Side-chain changes in a nanobody against BolA-like protein 3

Target, BolA-like protein 3 from Rhabditidae: MIRSARQALFASFRLHSSCCGHELTAAEQKMKEMLEKGIEGCTKVEVHDISNGCGSMYDVVVEATSFKGKAKVAQHKIVTGILREQIKDMHGLTIKTKAAS

Starting nanobody, numbered sequentially along the chain: EVQLLESGGGEVQPGGSLRLSCAASGFTLSSYSMSWYRQAPGKQREWVSTIYSDGSTEYAESVKGRFTISRDNAKNTLYLQMSSLRAEDTAVYYCATITEEDDDDYGGVGKLYWGQGTLVTVKP

In silico complex, binder last:
Amino acid sequence: MIRSARQALFASFRLHSSCCGHELTAAEQKMKEMLEKGIEGCTKVEVHDISNGCGSMYDVVVEATSFKGKAKVAQHKIVTGILREQIKDMHGLTIKTKAAS
Amino acid sequence: EVQLLESGGGEVQPGGSLRLSCAASGFTLSSYSMSWYRQAPGKQREWVSTIYSDGSTEYAESVKGRFTISRDNAKNTLYLQMSSLRAEDTAVYYCATITEEDDDDYGGVGKLYWGQGTLVTVKP
């Protein structure tokens, strides 16, 4: 959307609306990395701060081949077990998981 | 509608005991992991204990041997039995869970819920 007009240099200030090619915050990036390391066969990991950078509300999406054959509750437990320390600071969290094809 | 309601907080002397309750509504408590967290004044919230759907339990090192998490499935209620209380246990105690809701694209979505908290004060 206006990324070339915005100047890439300002991306470091965490200044943007979610609809404009949102740059990951340090917290989003850390959680994404933790999930990628902790879950075998990840094909998709998304962590989005939906509180406009306040760090209180997150959407998490994980698709992984290792989820094959697991009930949804078990898949969600794997995610929450990895993020247990981060969850303590959240007011809201949604977790979507799927076995990768 | 999912709701979690804590009770049982109060003042207690060092070495004393309290039992906290968390009444759950809108879901079957035994189907999900249930946790206790606490937040002391001016400090970050910290995890205390979890009881899993299979009945197994886990505790933070700071409370092992002094706190016991349990549940009464007939009452749909989570408990935290606290004993040998210390001044550093003074905090607001919260129960929390992640439940599963239907979703067309993913078949199920985990969603975090918190209770309102109950205050435990251990007076020196």
């Amino acid at each position: 959307m206006i990324r070339s007009a915005r100047q890439a240099l300002f991306a470091s200030f965490r200044l943007h609306s979610s609809c404009c090619g949102h740059e990951l915050t340090a917290a989003e990036q850390k959680m994404k990395e933790m999930l990628e390391k902790g879950i075998e066969g990840c094909t998709k990991v998304e962590v989005h701060d939906i509180s406009n950078g306040c760090g209180s509300m997150y959407d998490v999406v994980v698709e992984a081949t290792s989820f094959k054959g697991k009930a949804k509750v078990a898949q969600h437990k794997i995610v929450t077990g990895i993020l247990r320390e981060q969850i303590k600071d959240m007011h809201g969290l949604t977790i979507k998981t799927k076995a990768a094809s | 509608e999912v709701q979690l309601l804590e009770s049982g907080g109060g003042e207690v002397q060092p070495g004393g005991s309290l039992r906290l309750s968390c009444a759950a509504s809108g879901f079957t408590l035994s189907s999900y992991s249930m946790s206790w967290y606490r937040q002391a004044p001016g400090k970050q919230r910290e995890w205390v204990s979890t009881i899993y759907s299979d009945g197994s339990t886990e505790y933070a090192e700071s409370v092992k041997g002094r706190f016991t998490i349990s549940r009464d499935n007939a009452k749909n209620t989570l408990y935290l039995q606290m004993s040998s209380l210390r001044a550093e246990d003074t905090a607001v105690y919260y129960c929390a869970t992640i439940t599963e809701e239907d979703d067309d694209d993913y078949g199920g979505v985990g969603k975090l819920y918190w209770g309102q908290g109950t205050l435990v004060t251990v007076k020196p």

Nothing was measured in a lab: the structures and the effect of each change were all computed predictions.

Round 1. G108S/G110A, in the binder's CDR3, was predicted to stabilize the complex greatly and became the reference. S108 rested against target K72, which the glycine had only grazed. A110 kept the backbone hydrogen bond to target I95 and added packing against target H76 and I95. Replacing glycines may have filled small gaps and stiffened the loop, though neither change was tested alone.

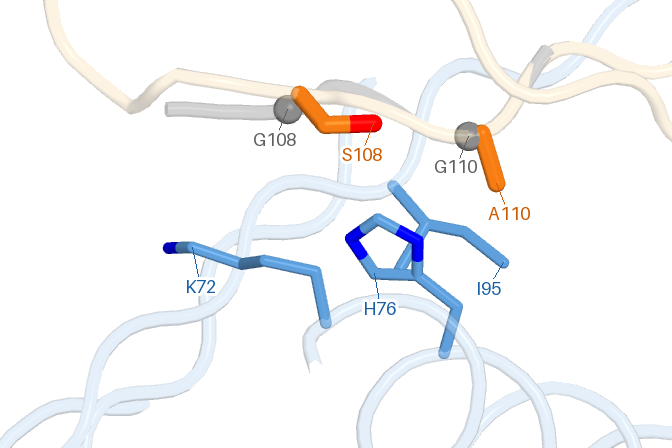
G108S/G110A, with old side chains in gray, new ones in orange and target K72, H76 and I95 in blue. Only one of the repeated predictions is pictured each time, with dashes for its possible hydrogen bonds; some don't hold up in repeat predictions, and the text doesn't count them.

Round 2. I98K/A110Q, also in CDR3, strongly destabilized the predicted complex and was dropped. The lysine lost the isoleucine's contact with target T80. Q110 still met target H76 and I95, but the binder shifted and its E100 left target V73 and H76. A charge at a hydrophobic contact, extra bulk at 110, or both could have been responsible.

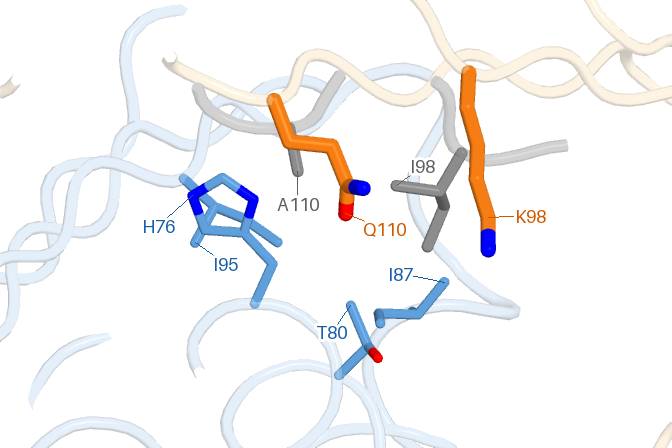
I98K/A110Q beside target H76, T80, I87 and I95.

Round 3. The CDR3 pair E100H/D105M was predicted to destabilize the complex, so the reference stood. H100 reproduced the glutamate's packing against target V73 and H76 and its hydrogen bond to the latter. M105 lacked even the aspartate's faint contact with target K98, and binder Y106 lost target T97. Removing two negative charges near a lysine-rich surface may explain the cost.

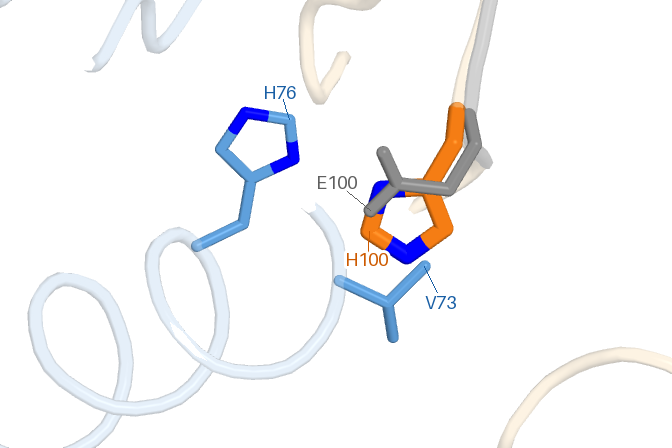
E100H with target V73 and H76.

Round 4. E58Y/L112Y, spanning CDR2 and CDR3, brought a large predicted destabilization and was discarded. Binder L112 had nestled against target I87 and L93. Tyrosine kept the backbone hydrogen bond to L93 but lay against target I95 in a shifted pose, suggesting that the ring did not fit the leucine's site. Y58 gave up only a marginal contact with target R84.

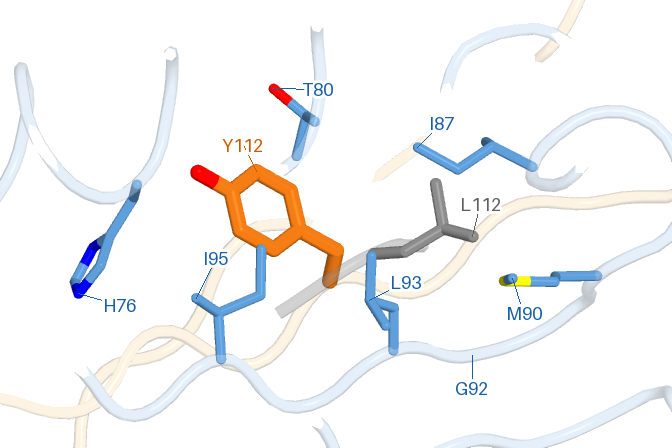
L112Y among target residues including I87, L93 and I95.

Round 5. With A110S/L112H in CDR3, the modelled complex was again sharply destabilized, and neither change was kept. S110 added a hydrogen bond to target H76, but H112 traded packing against target I87 and L93 for I95. As the binder moved, its Y37 and I98 lost target K88 and T80, respectively. The resemblance to round 4 suggested that position 112 suited an aliphatic side chain better than a ring.

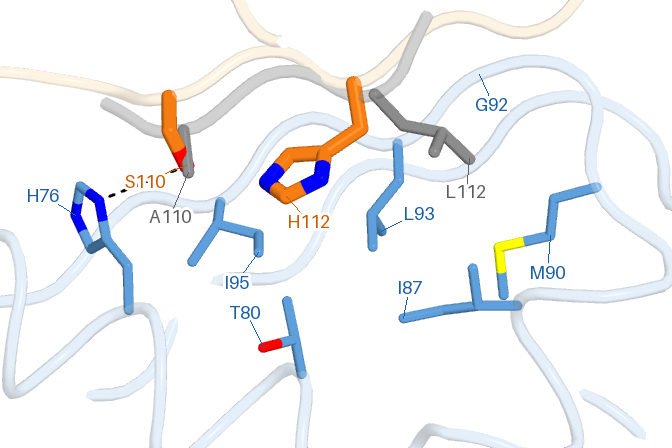
A110S/L112H near target H76, I87, L93 and I95.

Round 6. E100Y/S108D, both in CDR3, was predicted to destabilize the complex severely and was set aside. Y100 only brushed target H76, forfeiting the glutamate's hydrogen bond there and its contact with target V73. D108 drew away from target K72 despite their opposite charges. Both changes appeared to loosen the loop's hold on this helix.

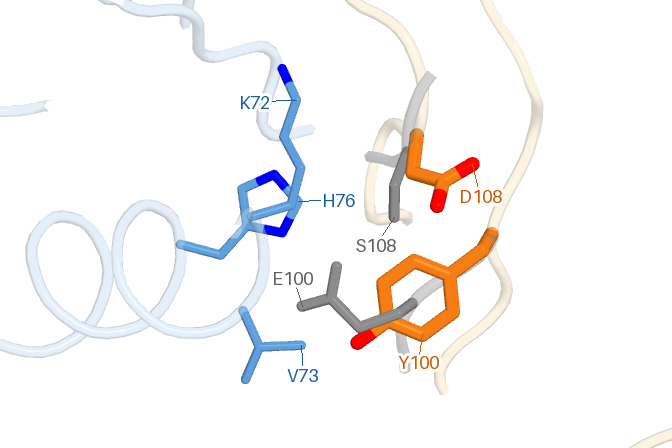
E100Y/S108D with target K72, V73 and H76.

Round 7. D102P in CDR3 stabilized the predicted complex and joined the reference. Neither residue had a lasting target contact, so proline probably acted by restricting the loop's shape. Binder S31 gained a hydrogen bond to target K77, and framework Y37 and W47 made new contacts with target K88. Some contacts lapsed, including that of binder L112 with target I87.

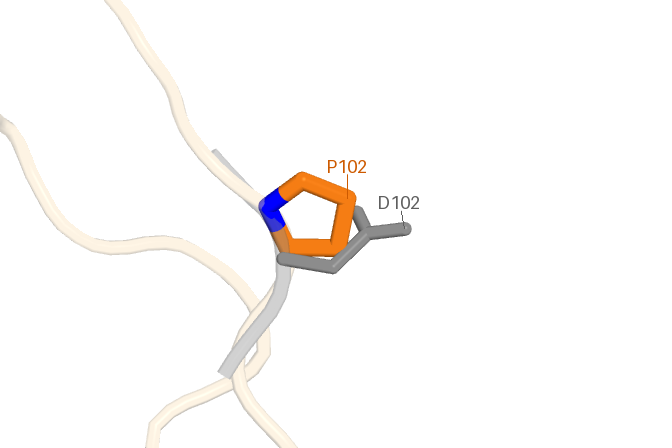
D102P, with no target residue close enough to draw.

Round 8. S31D/S33D in CDR1 was predicted to stabilize the complex further and was carried forward. D31 retained the backbone hydrogen bond to target K77, while D33, like the serine, had no consistent partner. The contacts did not explain the gain, though longer-range attraction to target K77 and R84 was plausible.

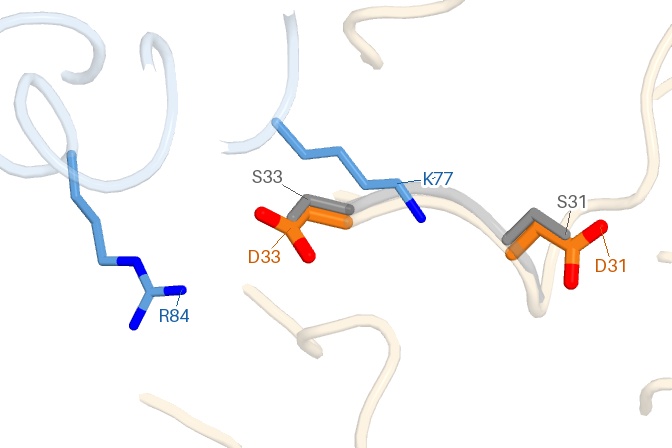
S31D/S33D near target K77 and R84.

Round 9. V109I in CDR3 left predicted stability about the same, and the reference stayed. Isoleucine remained against target K96 but lost the valine's contact with target T94, so the extra carbon seemed to offer nothing.

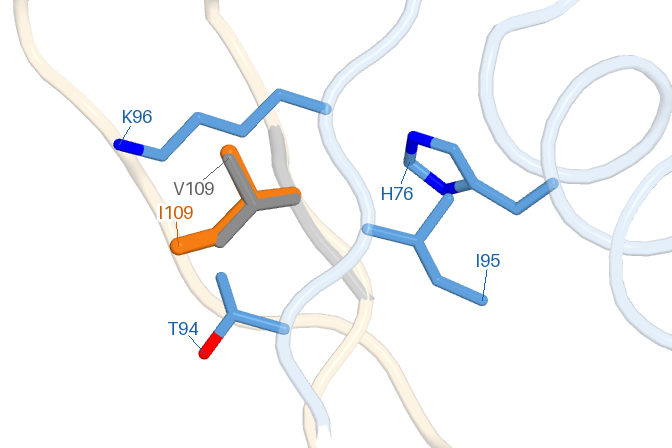
V109I beside target H76, T94, I95 and K96.

Round 10. Y52F in CDR2 was predicted to be neutral and was not adopted. Either ring lay against target R84, which suggested that the tyrosine's hydroxyl was dispensable.

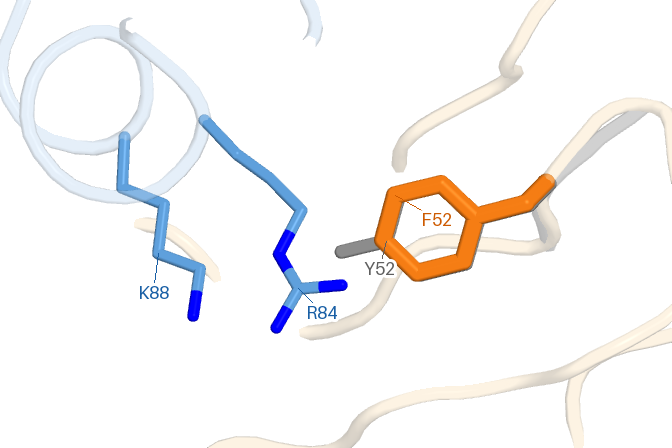
Y52F with target R84 and K88.

Round 11. E58D/Y106W neither stabilized nor destabilized the modelled complex appreciably, leaving the reference in place. In CDR2, D58 kept the salt bridge that E58 by now made with target K88, and remained near the like-charged target E85. In CDR3, W106 preserved the backbone hydrogen bond to target K72 and the packing along target K96, T97 and K98. The larger ring also reached target V61, without evident benefit.

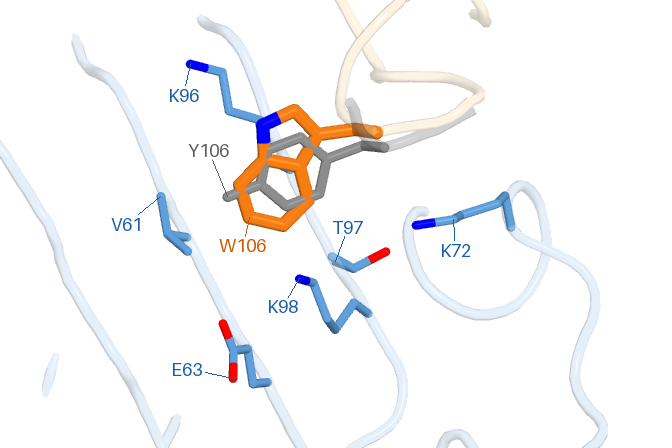
Y106W among target V61, K72, K96, T97 and K98.

Round 12. I98Y/V109Y in CDR3 was predicted to destabilize the complex and was dropped. Both tyrosines kept their predecessors' partners, and Y98 added target L93. However, binder S108 lost its packing against target K72, as did binder A110 against target I95. The bulky rings may have lifted these small residues away from the surface.

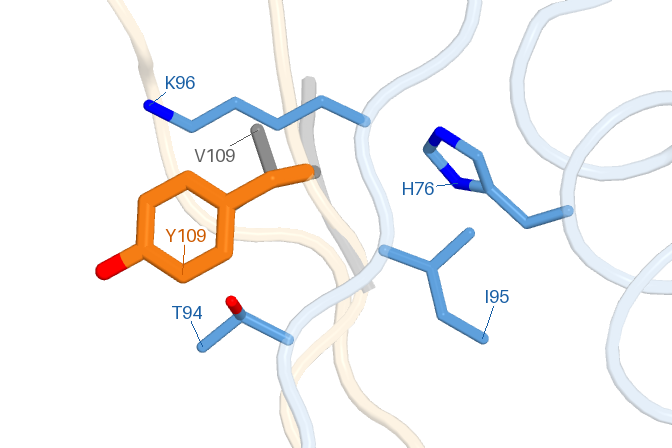
V109Y beside target H76, T94, I95 and K96.

Round 13. D33I/I98M, in CDR1 and CDR3, greatly destabilized the computed complex and was not kept. I33 made new contacts with target K77 and T80, while M98 held target T80 and exchanged I87 for L93 and I95. Binder Y37 lost its hydrogen bond to target K88, W47 moved from that lysine to target R84, and binder Y52 left R84. The added packing apparently could not offset this rearrangement or the lost negative charge.

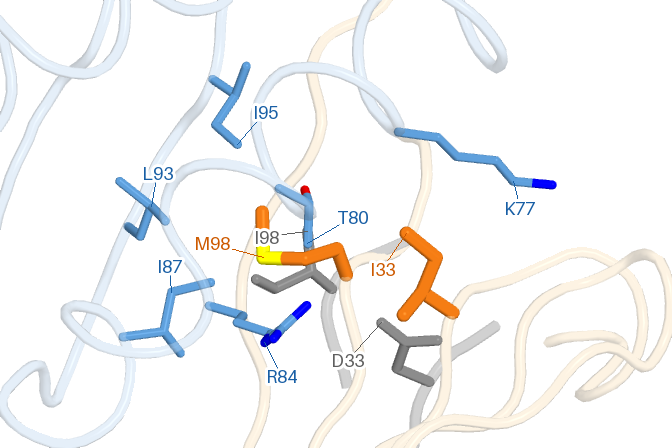
D33I/I98M with target K77, T80, R84, I87, L93 and I95.

Round 14. S53H in CDR2 made little difference to predicted stability, so serine stayed. Both side chains only skimmed target K77, consistent with a position at the rim of the interface.

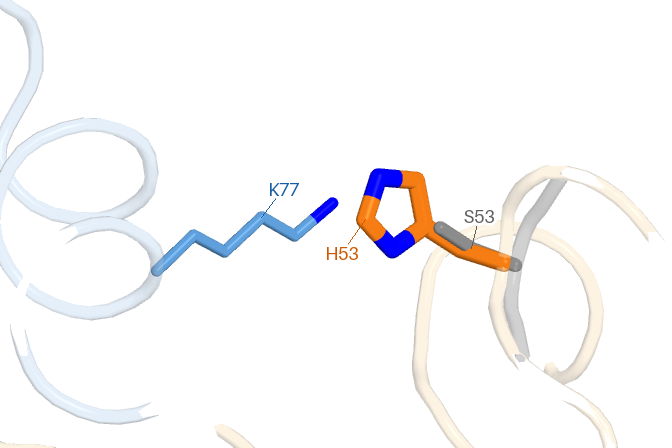
S53H near target K77.

Round 15. Y32F/E58R, in CDR1 and CDR2, left the modelled complex about as stable as the reference, which was retained. F32 lost the tyrosine's contact with target K77, and R58 lost the salt bridge to target K88. A new salt bridge from binder D33 to target K77, and relief of the repulsion between binder E58 and target E85, may have compensated.

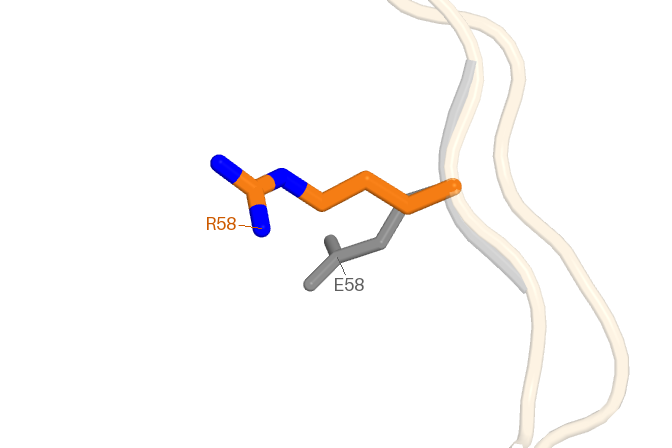
E58R, with the old binder laid onto the new pose and no target residue close enough to draw.

Round 16. E101D in CDR3 had essentially no predicted effect and was not taken up. The charge was conserved and neither acid engaged the target steadily. Binder Y37 lost its hydrogen bond to the backbone of target K88 at no apparent cost.

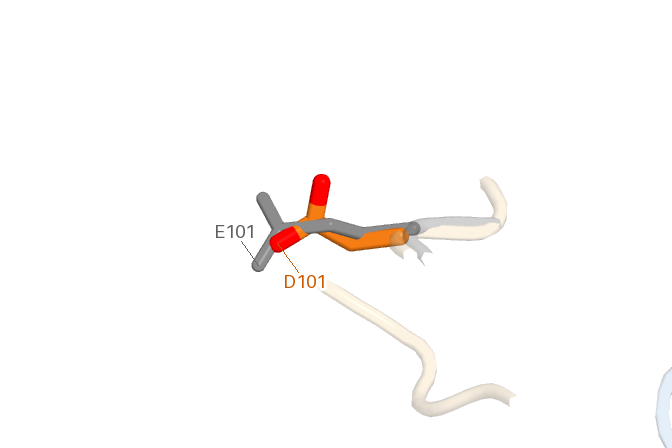
E101D, with no target residue near enough to show.

Round 17. D33Q/A110Y, in CDR1 and CDR3, was predicted to destabilize the complex heavily and was discarded. The binder could not be placed reliably, so its new contacts were unknown. A110 had sat closely against target H76 and I95, where tyrosine probably lacked room, although losing the charge at binder position 33 may also have mattered.

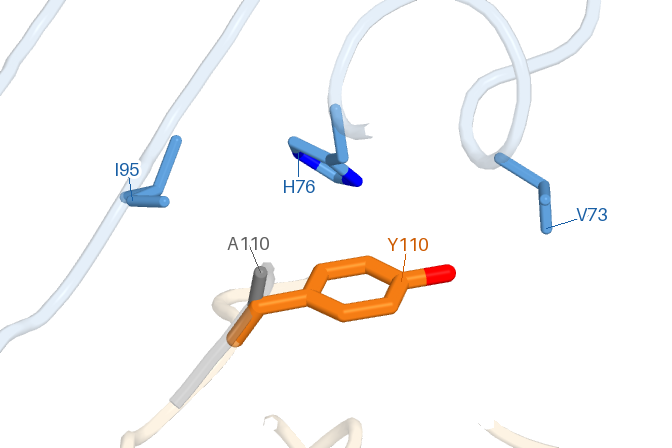
A110Y with target V73, H76 and I95.

Round 18. E58D alone, in CDR2, was neutral for predicted stability, and the reference held. As in round 11, the shorter acid still paired with target K88 and stayed close to target E85, so side-chain length seemed unimportant here.

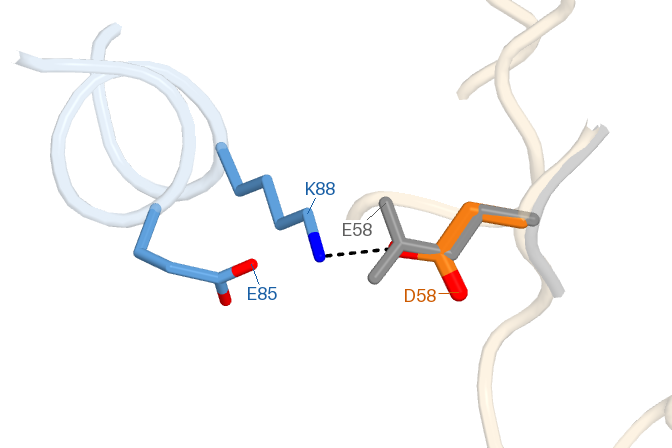
E58D with target E85 and K88.

Round 19. After S53T in CDR2, predicted stability was about unchanged, and the change was not kept. Threonine made the same glancing contact with target K77 as serine and histidine had.

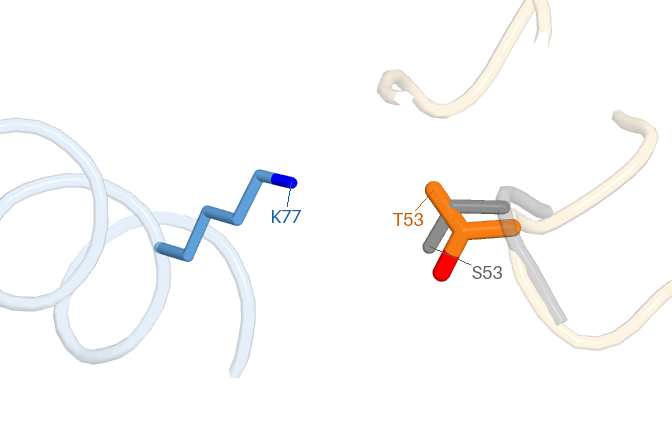
S53T near target K77.

The best design was the reference from round 8, carrying S31D/S33D/D102P/G108S/G110A and predicted to form a far more stable complex than the starting nanobody: EVQLLESGGGEVQPGGSLRLSCAASGFTLSDYDMSWYRQAPGKQREWVSTIYSDGSTEYAESVKGRFTISRDNAKNTLYLQMSSLRAEDTAVYYCATITEEPDDDYGSVAKLYWGQGTLVTVKP

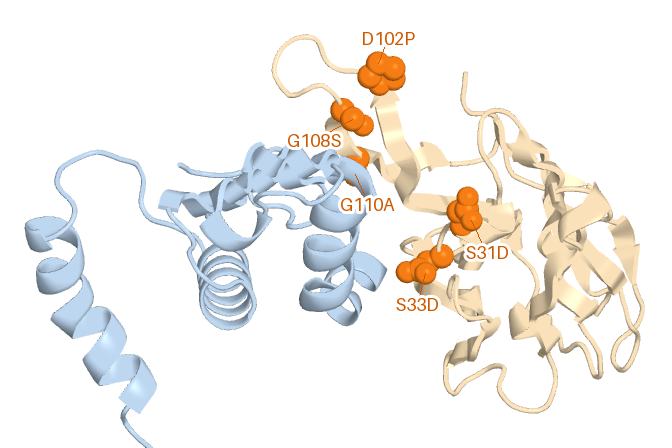
The whole final complex, with the target in pale blue, the binder in pale orange and side chains that differ from the start as orange spheres.

The predictions favored a binder whose CDR3 paired with the target's strand, through backbone hydrogen bonds from A110 to target I95 and from L112 to target L93. In the confidently modelled final interface, binder V109 and an aromatic ring at 106 covered target T94 and K96 to K98. On the helical side, binder S108 met target K72, E100 held target V73 and H76, and I98 lay against target T80 and I87. Framework Y37 and W47 contacted target K88, W114 met target H91, and either tyrosine or phenylalanine at binder position 52 served against target R84.

The favored binder side chains were small ones at 108 and 110 (serine and alanine over a pair of glycines), branched aliphatic ones at 98, 109 and 112, proline at 102, and acids at 31, 33 and 100 for this basic surface. Positions 53 and 58 tolerated several residues, and extra contacts alone did not ensure a gain. The predictions argued against bulk at 110, rings at 112, replacing I98, and removing the acid at 33 or 100, although each of these cautions rested on paired changes whose effects were not separated.